Student: A tryptophan sits on a helix in this site on the target, an IPExxxVDY family protein from a Chitinophagaceae bacterium, and a 94-residue minibinder lies against it.

The target: MPVTKFRLSPLRNTDSFFHDGKLMGITSRMKSYQLCWEINRILDFNFKMNHELEITLLKKEKKCFFPVYEYTEPLRFTIHYLYNNHYKGEFLLPELKHTDYLWMIKGDYYGGEELKYLIEAVKKIVRIQLVTILHFDDLKSKENLIL

The starting binder: NSREAIKEMIIAFIELVFEISDLSEGLSDEPEYRIDQLNENIMDKLQDYLRQIDEGEDFDEEDLEDLAEAVKEYFEEVRDVFKFAREERRRRRR

The two are predicted to dock like this:
Amino acid sequence: MPVTKFRLSPLRNTDSFFHDGKLMGITSRMKSYQLCWEINRILDFNFKMNHELEITLLKKEKKCFFPVYEYTEPLRFTIHYLYNNHYKGEFLLPELKHTDYLWMIKGDYYGGEELKYLIEAVKKIVRIQLVTILHFDDLKSKENLIL
Amino acid sequence: NSREAIKEMIIAFIELVFEISDLSEGLSDEPEYRIDQLNENIMDKLQDYLRQIDEGEDFDEEDLEDLAEAVKEYFEEVRDVFKFAREERRRRRR
């Protein structure tokens, strides 16, 4: 009777979402629109809120809404997502209580020196306290980031 | 020239939006959230205008009128939020 062993999660689009991803955490007291302005100005990026990507979670029987900003670099085959980790005392990734924003980079361009240069540029923003590289294997709630 | 003057005005207005953001920290949760929504919307428009100017696209009299109207509307809505929050505090102190 091996049939009950097939409590399979789907073989999967979840793992494929992350396989070309890089994730950074940002600690900052800035509001999301302030952070996006600073990033756009320093890097000549065009992060814009994409309301269609807003993540809704049910936590303690309450709906929580986590906005997502998006910026696409077509010539580098890269998509950037900036997530707000907070909503009215709740977290998108509860294991990261000291991280205010999550920056997902999809694609291969930012794989080494390019990522290092990006992080160094972001750290020059005065109101950013910390930028860290995050590893998906350490994140129990990473499925909340799938768009 | 006039493009640089318009750009300087937009940047000064962005700085004012950030001052309003700082003032909103003294509000209760719902009015502060409303200010954040207003700030989000106006910042998106202001950045679009700056990009238009930086990329050398025409910024004509109609664009200037649209910018002025957006700024006016923003301040009217911000004023209403702060007015409502002040009136709420008076009622609770009774």

How are changes to the binder judged?

Tutor: Each is compared with the working design, the best so far. All structures and effects on binding come from computation, not experiment.

Student: The first round is I14A. Binder I14, on helix 1, rests against that tryptophan, target W37.

Tutor: The modelled interaction gets stronger, so A14 is carried forward. Alanine still touches W37, while binder L46 reaches the ring and I11 meets target R41, though binder Q47 and R51 lose hydrogen bonds. The smaller side chain probably lets the helices settle around the tryptophan.

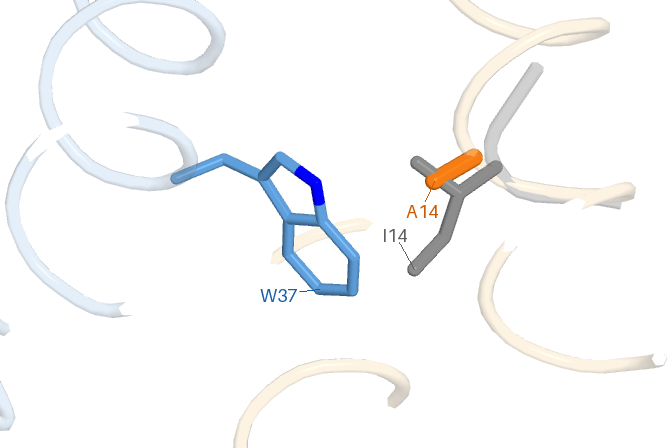
I14A beside target W37, with the old side chain gray, the new one orange and target residues blue. Dashes in these pictures mark polar contacts in a single prediction; the discussion ignores those that don't recur across predictions.

Student: What about D36I+M43Y+R51L, on helix 2? D36 bonds to target K31 and Y33, M43 lies against Y33 and W37, and R51 engages target D44, F45 and N46.

Tutor: The modelled interface deteriorates sharply, and no reliable pose emerges. Removing two charged partners while enlarging a central residue may be too much, but the effects cannot be separated.

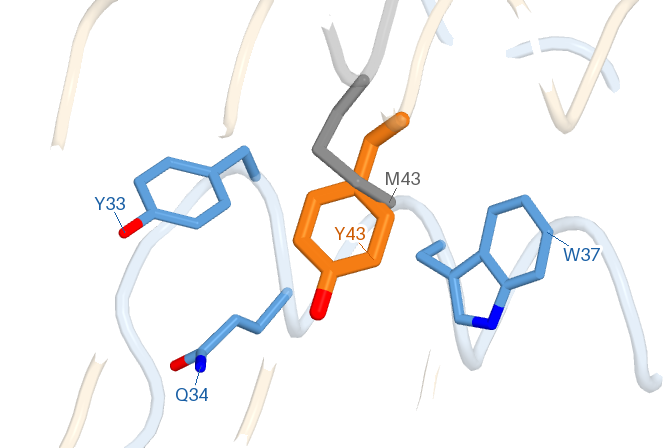
M43Y with target Y33, Q34 and W37.

Student: And D54R? Binder D54 has no lasting target contact.

Tutor: The calculation disfavors it. Arginine forms a salt bridge with target D44, but binder E40 loses its packing against target Y33 and Y69. The new pair may pull the helix from a better position.

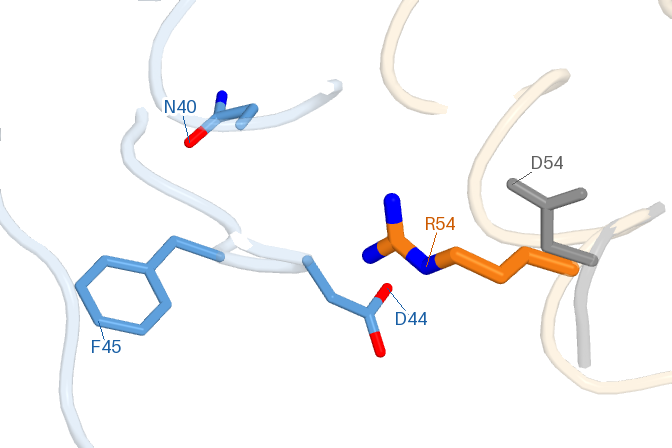
D54R with target N40, D44 and F45.

Student: Next is F18T+E40K+R51K. F18 covers target Y33, Q34 and W37; E40 touches Y33 and M49 and hydrogen-bonds to Y69; R51 engages target D44, F45 and N46.

Tutor: The modelled interaction gets much weaker. T18 leaves both aromatic rings, K40 loses Y69, and K51 keeps only N46. Any of these losses could contribute.

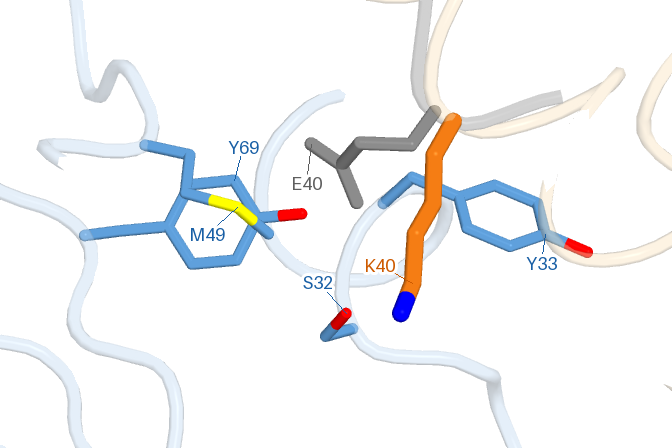
E40K with target S32, Y33, M49 and Y69.

Student: Binder D44 forms a salt bridge with target K48. What does D44E do?

Tutor: The prediction is essentially unchanged, and D44 stays. The longer glutamate only grazes K48, which suggests this bridge is dispensable, perhaps because binder D48 also pairs with that lysine.

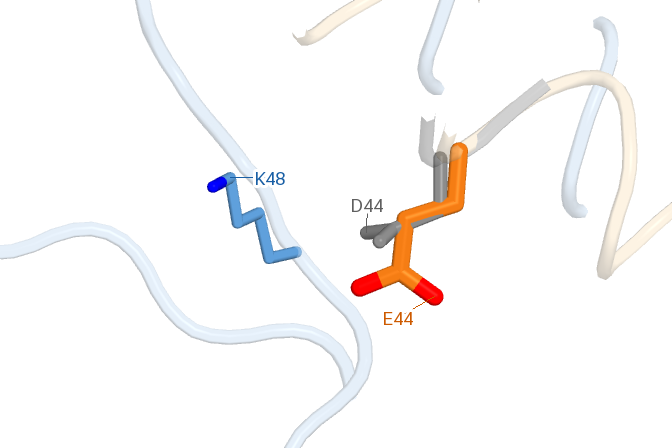
D44E with target K48.

Student: F18Y adds a hydroxyl to the ring that lies against target Y33, Q34 and W37.

Tutor: The modelled interface deteriorates. Tyrosine hydrogen-bonds to target E38 and keeps Q34, but leaves Y33 and W37. One polar bond apparently cannot repay the lost aromatic packing.

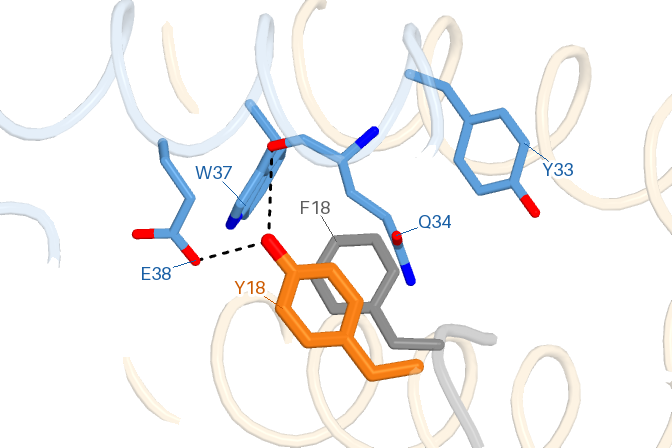
F18Y with target Y33, Q34, W37 and E38.

Student: How does E40N fare? Binder E40 touches target Y33, M49 and Y69, hydrogen-bonding to the last.

Tutor: It is disfavored by the calculation. Asparagine keeps all those contacts, so they do not explain the result. Glutamate's length or charge may matter.

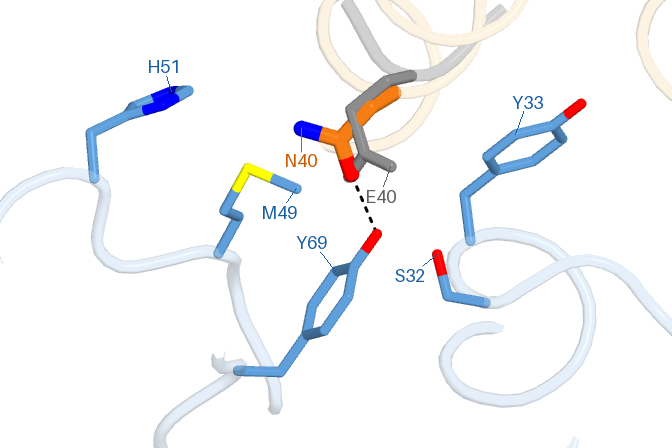
E40N with target S32, Y33, M49, H51 and Y69.

Student: Now N39E+D44A+L50M. Binder N39 hydrogen-bonds to target Y33, D44 pairs with K48, and L50 leans on W37.

Tutor: The modelled interaction weakens greatly. E39 and M50 keep their partners, but A44 loses K48, and binder F18 and S21 lose contacts with Y33. A disturbed fit around that tyrosine is plausible, though no single change can be blamed.

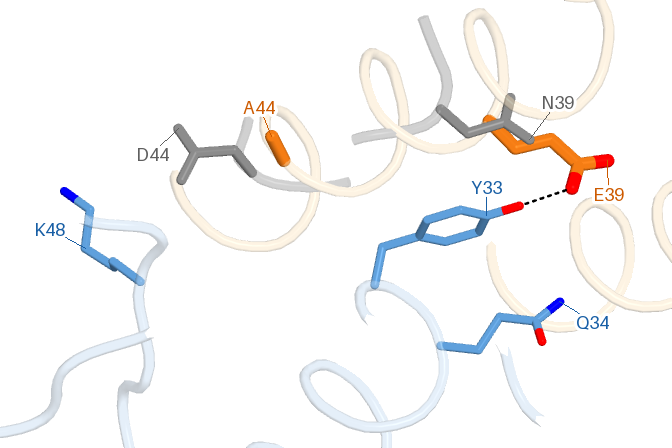
N39E and D44A with target Y33, Q34 and K48.

Student: What about D36N? Binder D36 has a salt bridge to target K31 and a hydrogen bond to Y33.

Tutor: The modelled interface holds about level, and D36 stays. Asparagine gives up the bridge but still lies against Y33 and bonds to it, so the charge seems optional.

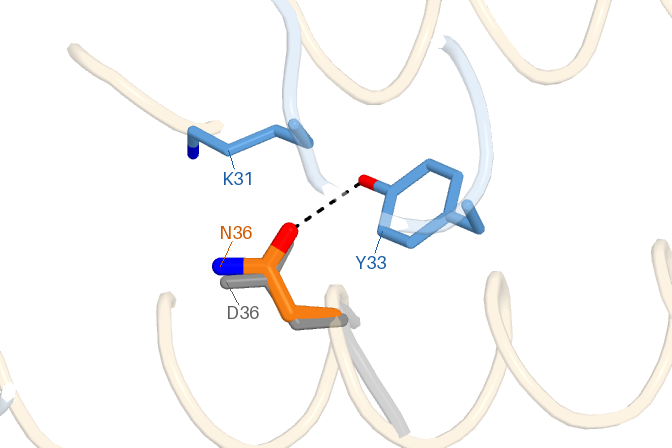
D36N with target K31 and Y33.

Student: Then S21G+E25R+K83E. S21 hydrogen-bonds to target Y33, while E25 on helix 1 and K83 on helix 3 make no steady target contact.

Tutor: The modelled interface improves, and all three join the working design. R25 lies along target K31, despite their like charges, and hydrogen-bonds to the backbone of R29. G21 only brushes K31 and Y33, and E83 stays clear of the target. Arginine's reach to the loop may help, but the credit cannot be divided.

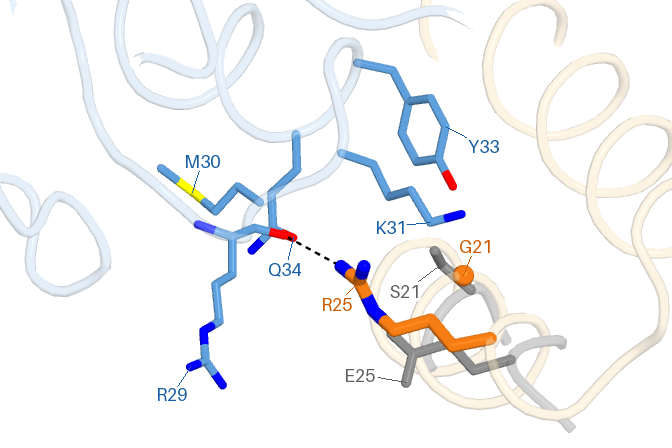
S21G and E25R with target R29, M30, K31, Y33 and Q34.

Student: Consider F18L+E40D+D44A. F18 covers target Y33, Q34 and W37, E40 meets M49 and Y69, and binder D44 pairs with K48.

Tutor: The calculation disfavors the set. L18 keeps all three partners, D40 still bonds to Y69 but no longer packs against it, and A44 loses the bridge. The shorter side chains may fit less snugly, though the cause is not isolated.

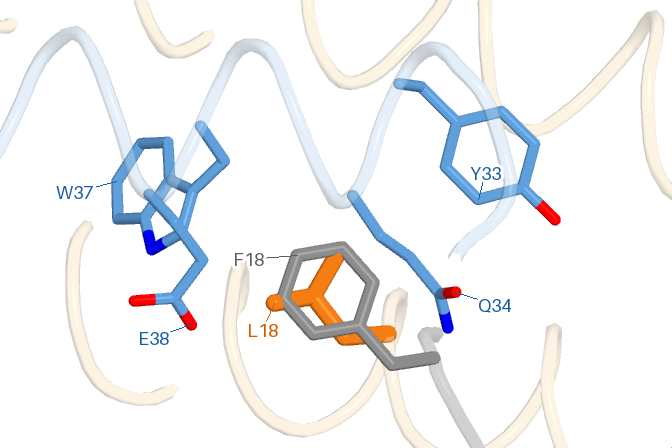
F18L with target Y33, Q34, W37 and E38.

Student: What happens with A14Y, where alanine touches target W37?

Tutor: The modelled interaction gets weaker. Tyrosine touches W37 and bonds to target E38, but binder F18 loses Y33 and W37, and I11 loses R41. Bulk here seems to displace the neighbors, consistent with alanine outperforming isoleucine.

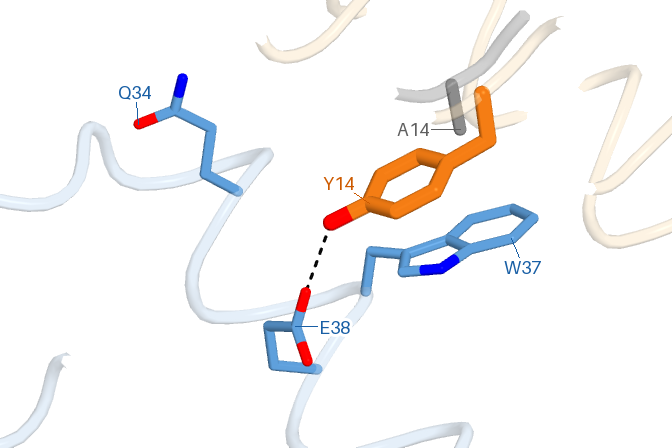
A14Y with target Q34, W37 and E38.

Student: And F18K+S24R+D48N? F18 sits against target Y33, Q34 and W37, S24 skims K31, and D48 pairs with K48.

Tutor: The modelled interface deteriorates badly. K18 gains a salt bridge to target E38 but leaves Y33, and N48 holds K48 by a hydrogen bond instead. R24 comes close to positive K31, while binder R25 loses its loop contacts. Crowded positive charge and poorer packing could both contribute.

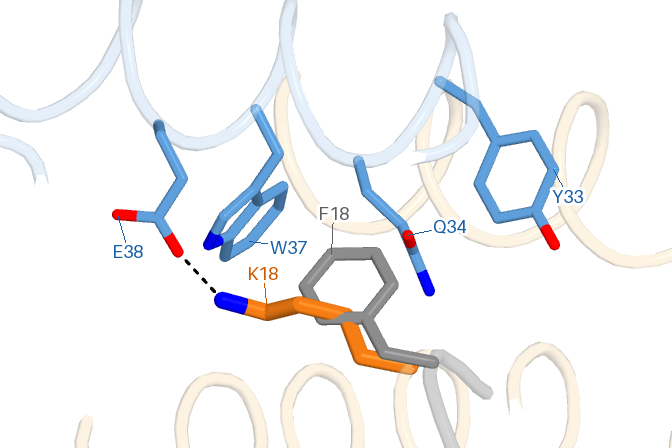
F18K with target Y33, Q34, W37 and E38.

Student: Take I11F+D22T+E32T. I11 rests on target R41, D22 hardly reaches R127, and E32 pairs with K31.

Tutor: This combination is disfavored by the calculation. F11 adds contact with W37, but T22 has no steady partner, T32 loses the bridge, and binder D36 loses its bond to Y33. Those polar losses may outweigh the added packing.

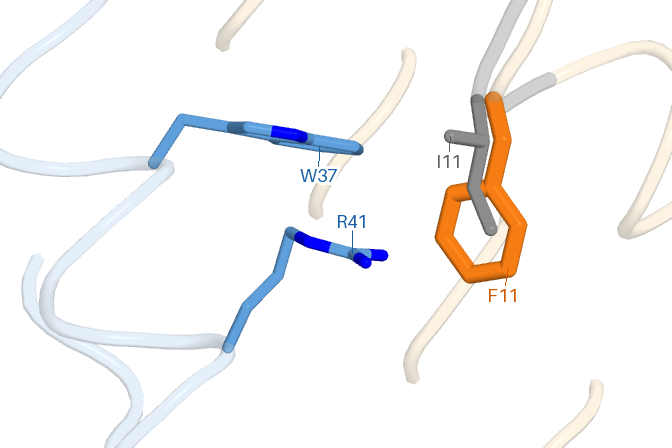
I11F with target W37 and R41.

Student: Binder E15 sits near target E38, a like charge. What does E15R do?

Tutor: The modelled interaction becomes far weaker. Arginine finds no steady partner, and binder F18 shifts from Y33 and W37 toward E38. That displacement may be the cost, though the contacts do not show why it happens.

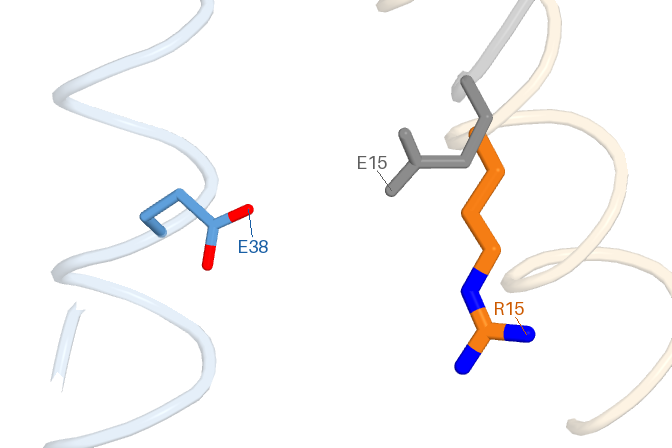
E15R with target E38.

Student: Which design comes out best overall?

Tutor: The one carrying I14A+S21G+E25R+K83E. The calculation favors it strongly over the start, and its predicted interface is confident.

Its sequence: NSREAIKEMIIAFAELVFEIGDLSRGLSDEPEYRIDQLNENIMDKLQDYLRQIDEGEDFDEEDLEDLAEAVKEYFEEVRDVFEFAREERRRRRR

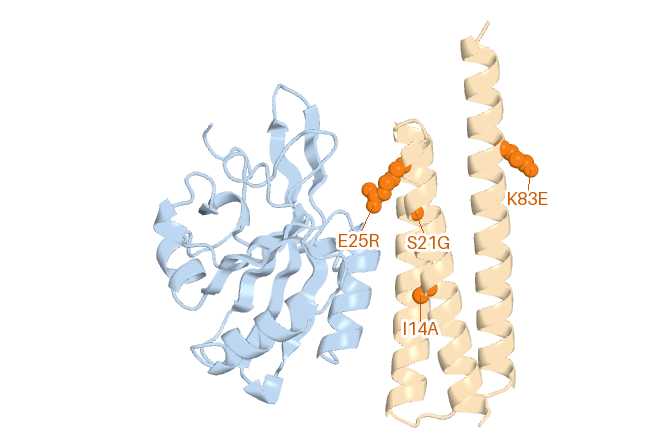
The final complex, with the target pale blue, the binder pale orange and side chains that differ from the start as orange spheres.

Student: So what does this target want from a binder?

Tutor: The predictions favor close nonpolar packing around target Y33 and W37, with a small residue at binder position 14 and phenylalanine at 18. Binder M43 and L50 complete that patch, although neither is changed alone.

Around it, they favor glutamate at binder 40, facing target M49 and Y69, and keeping E15. Binder 36 accepts aspartate or asparagine, both bonding to Y33, and 44 accepts either acid. Arginine at 25, reaching the target's loop at R29, is favored as part of a group.

They disfavor bulk at 14, arginine at 15 or 54, and new bonds to target E38 that come with F18's position losing its aromatic packing.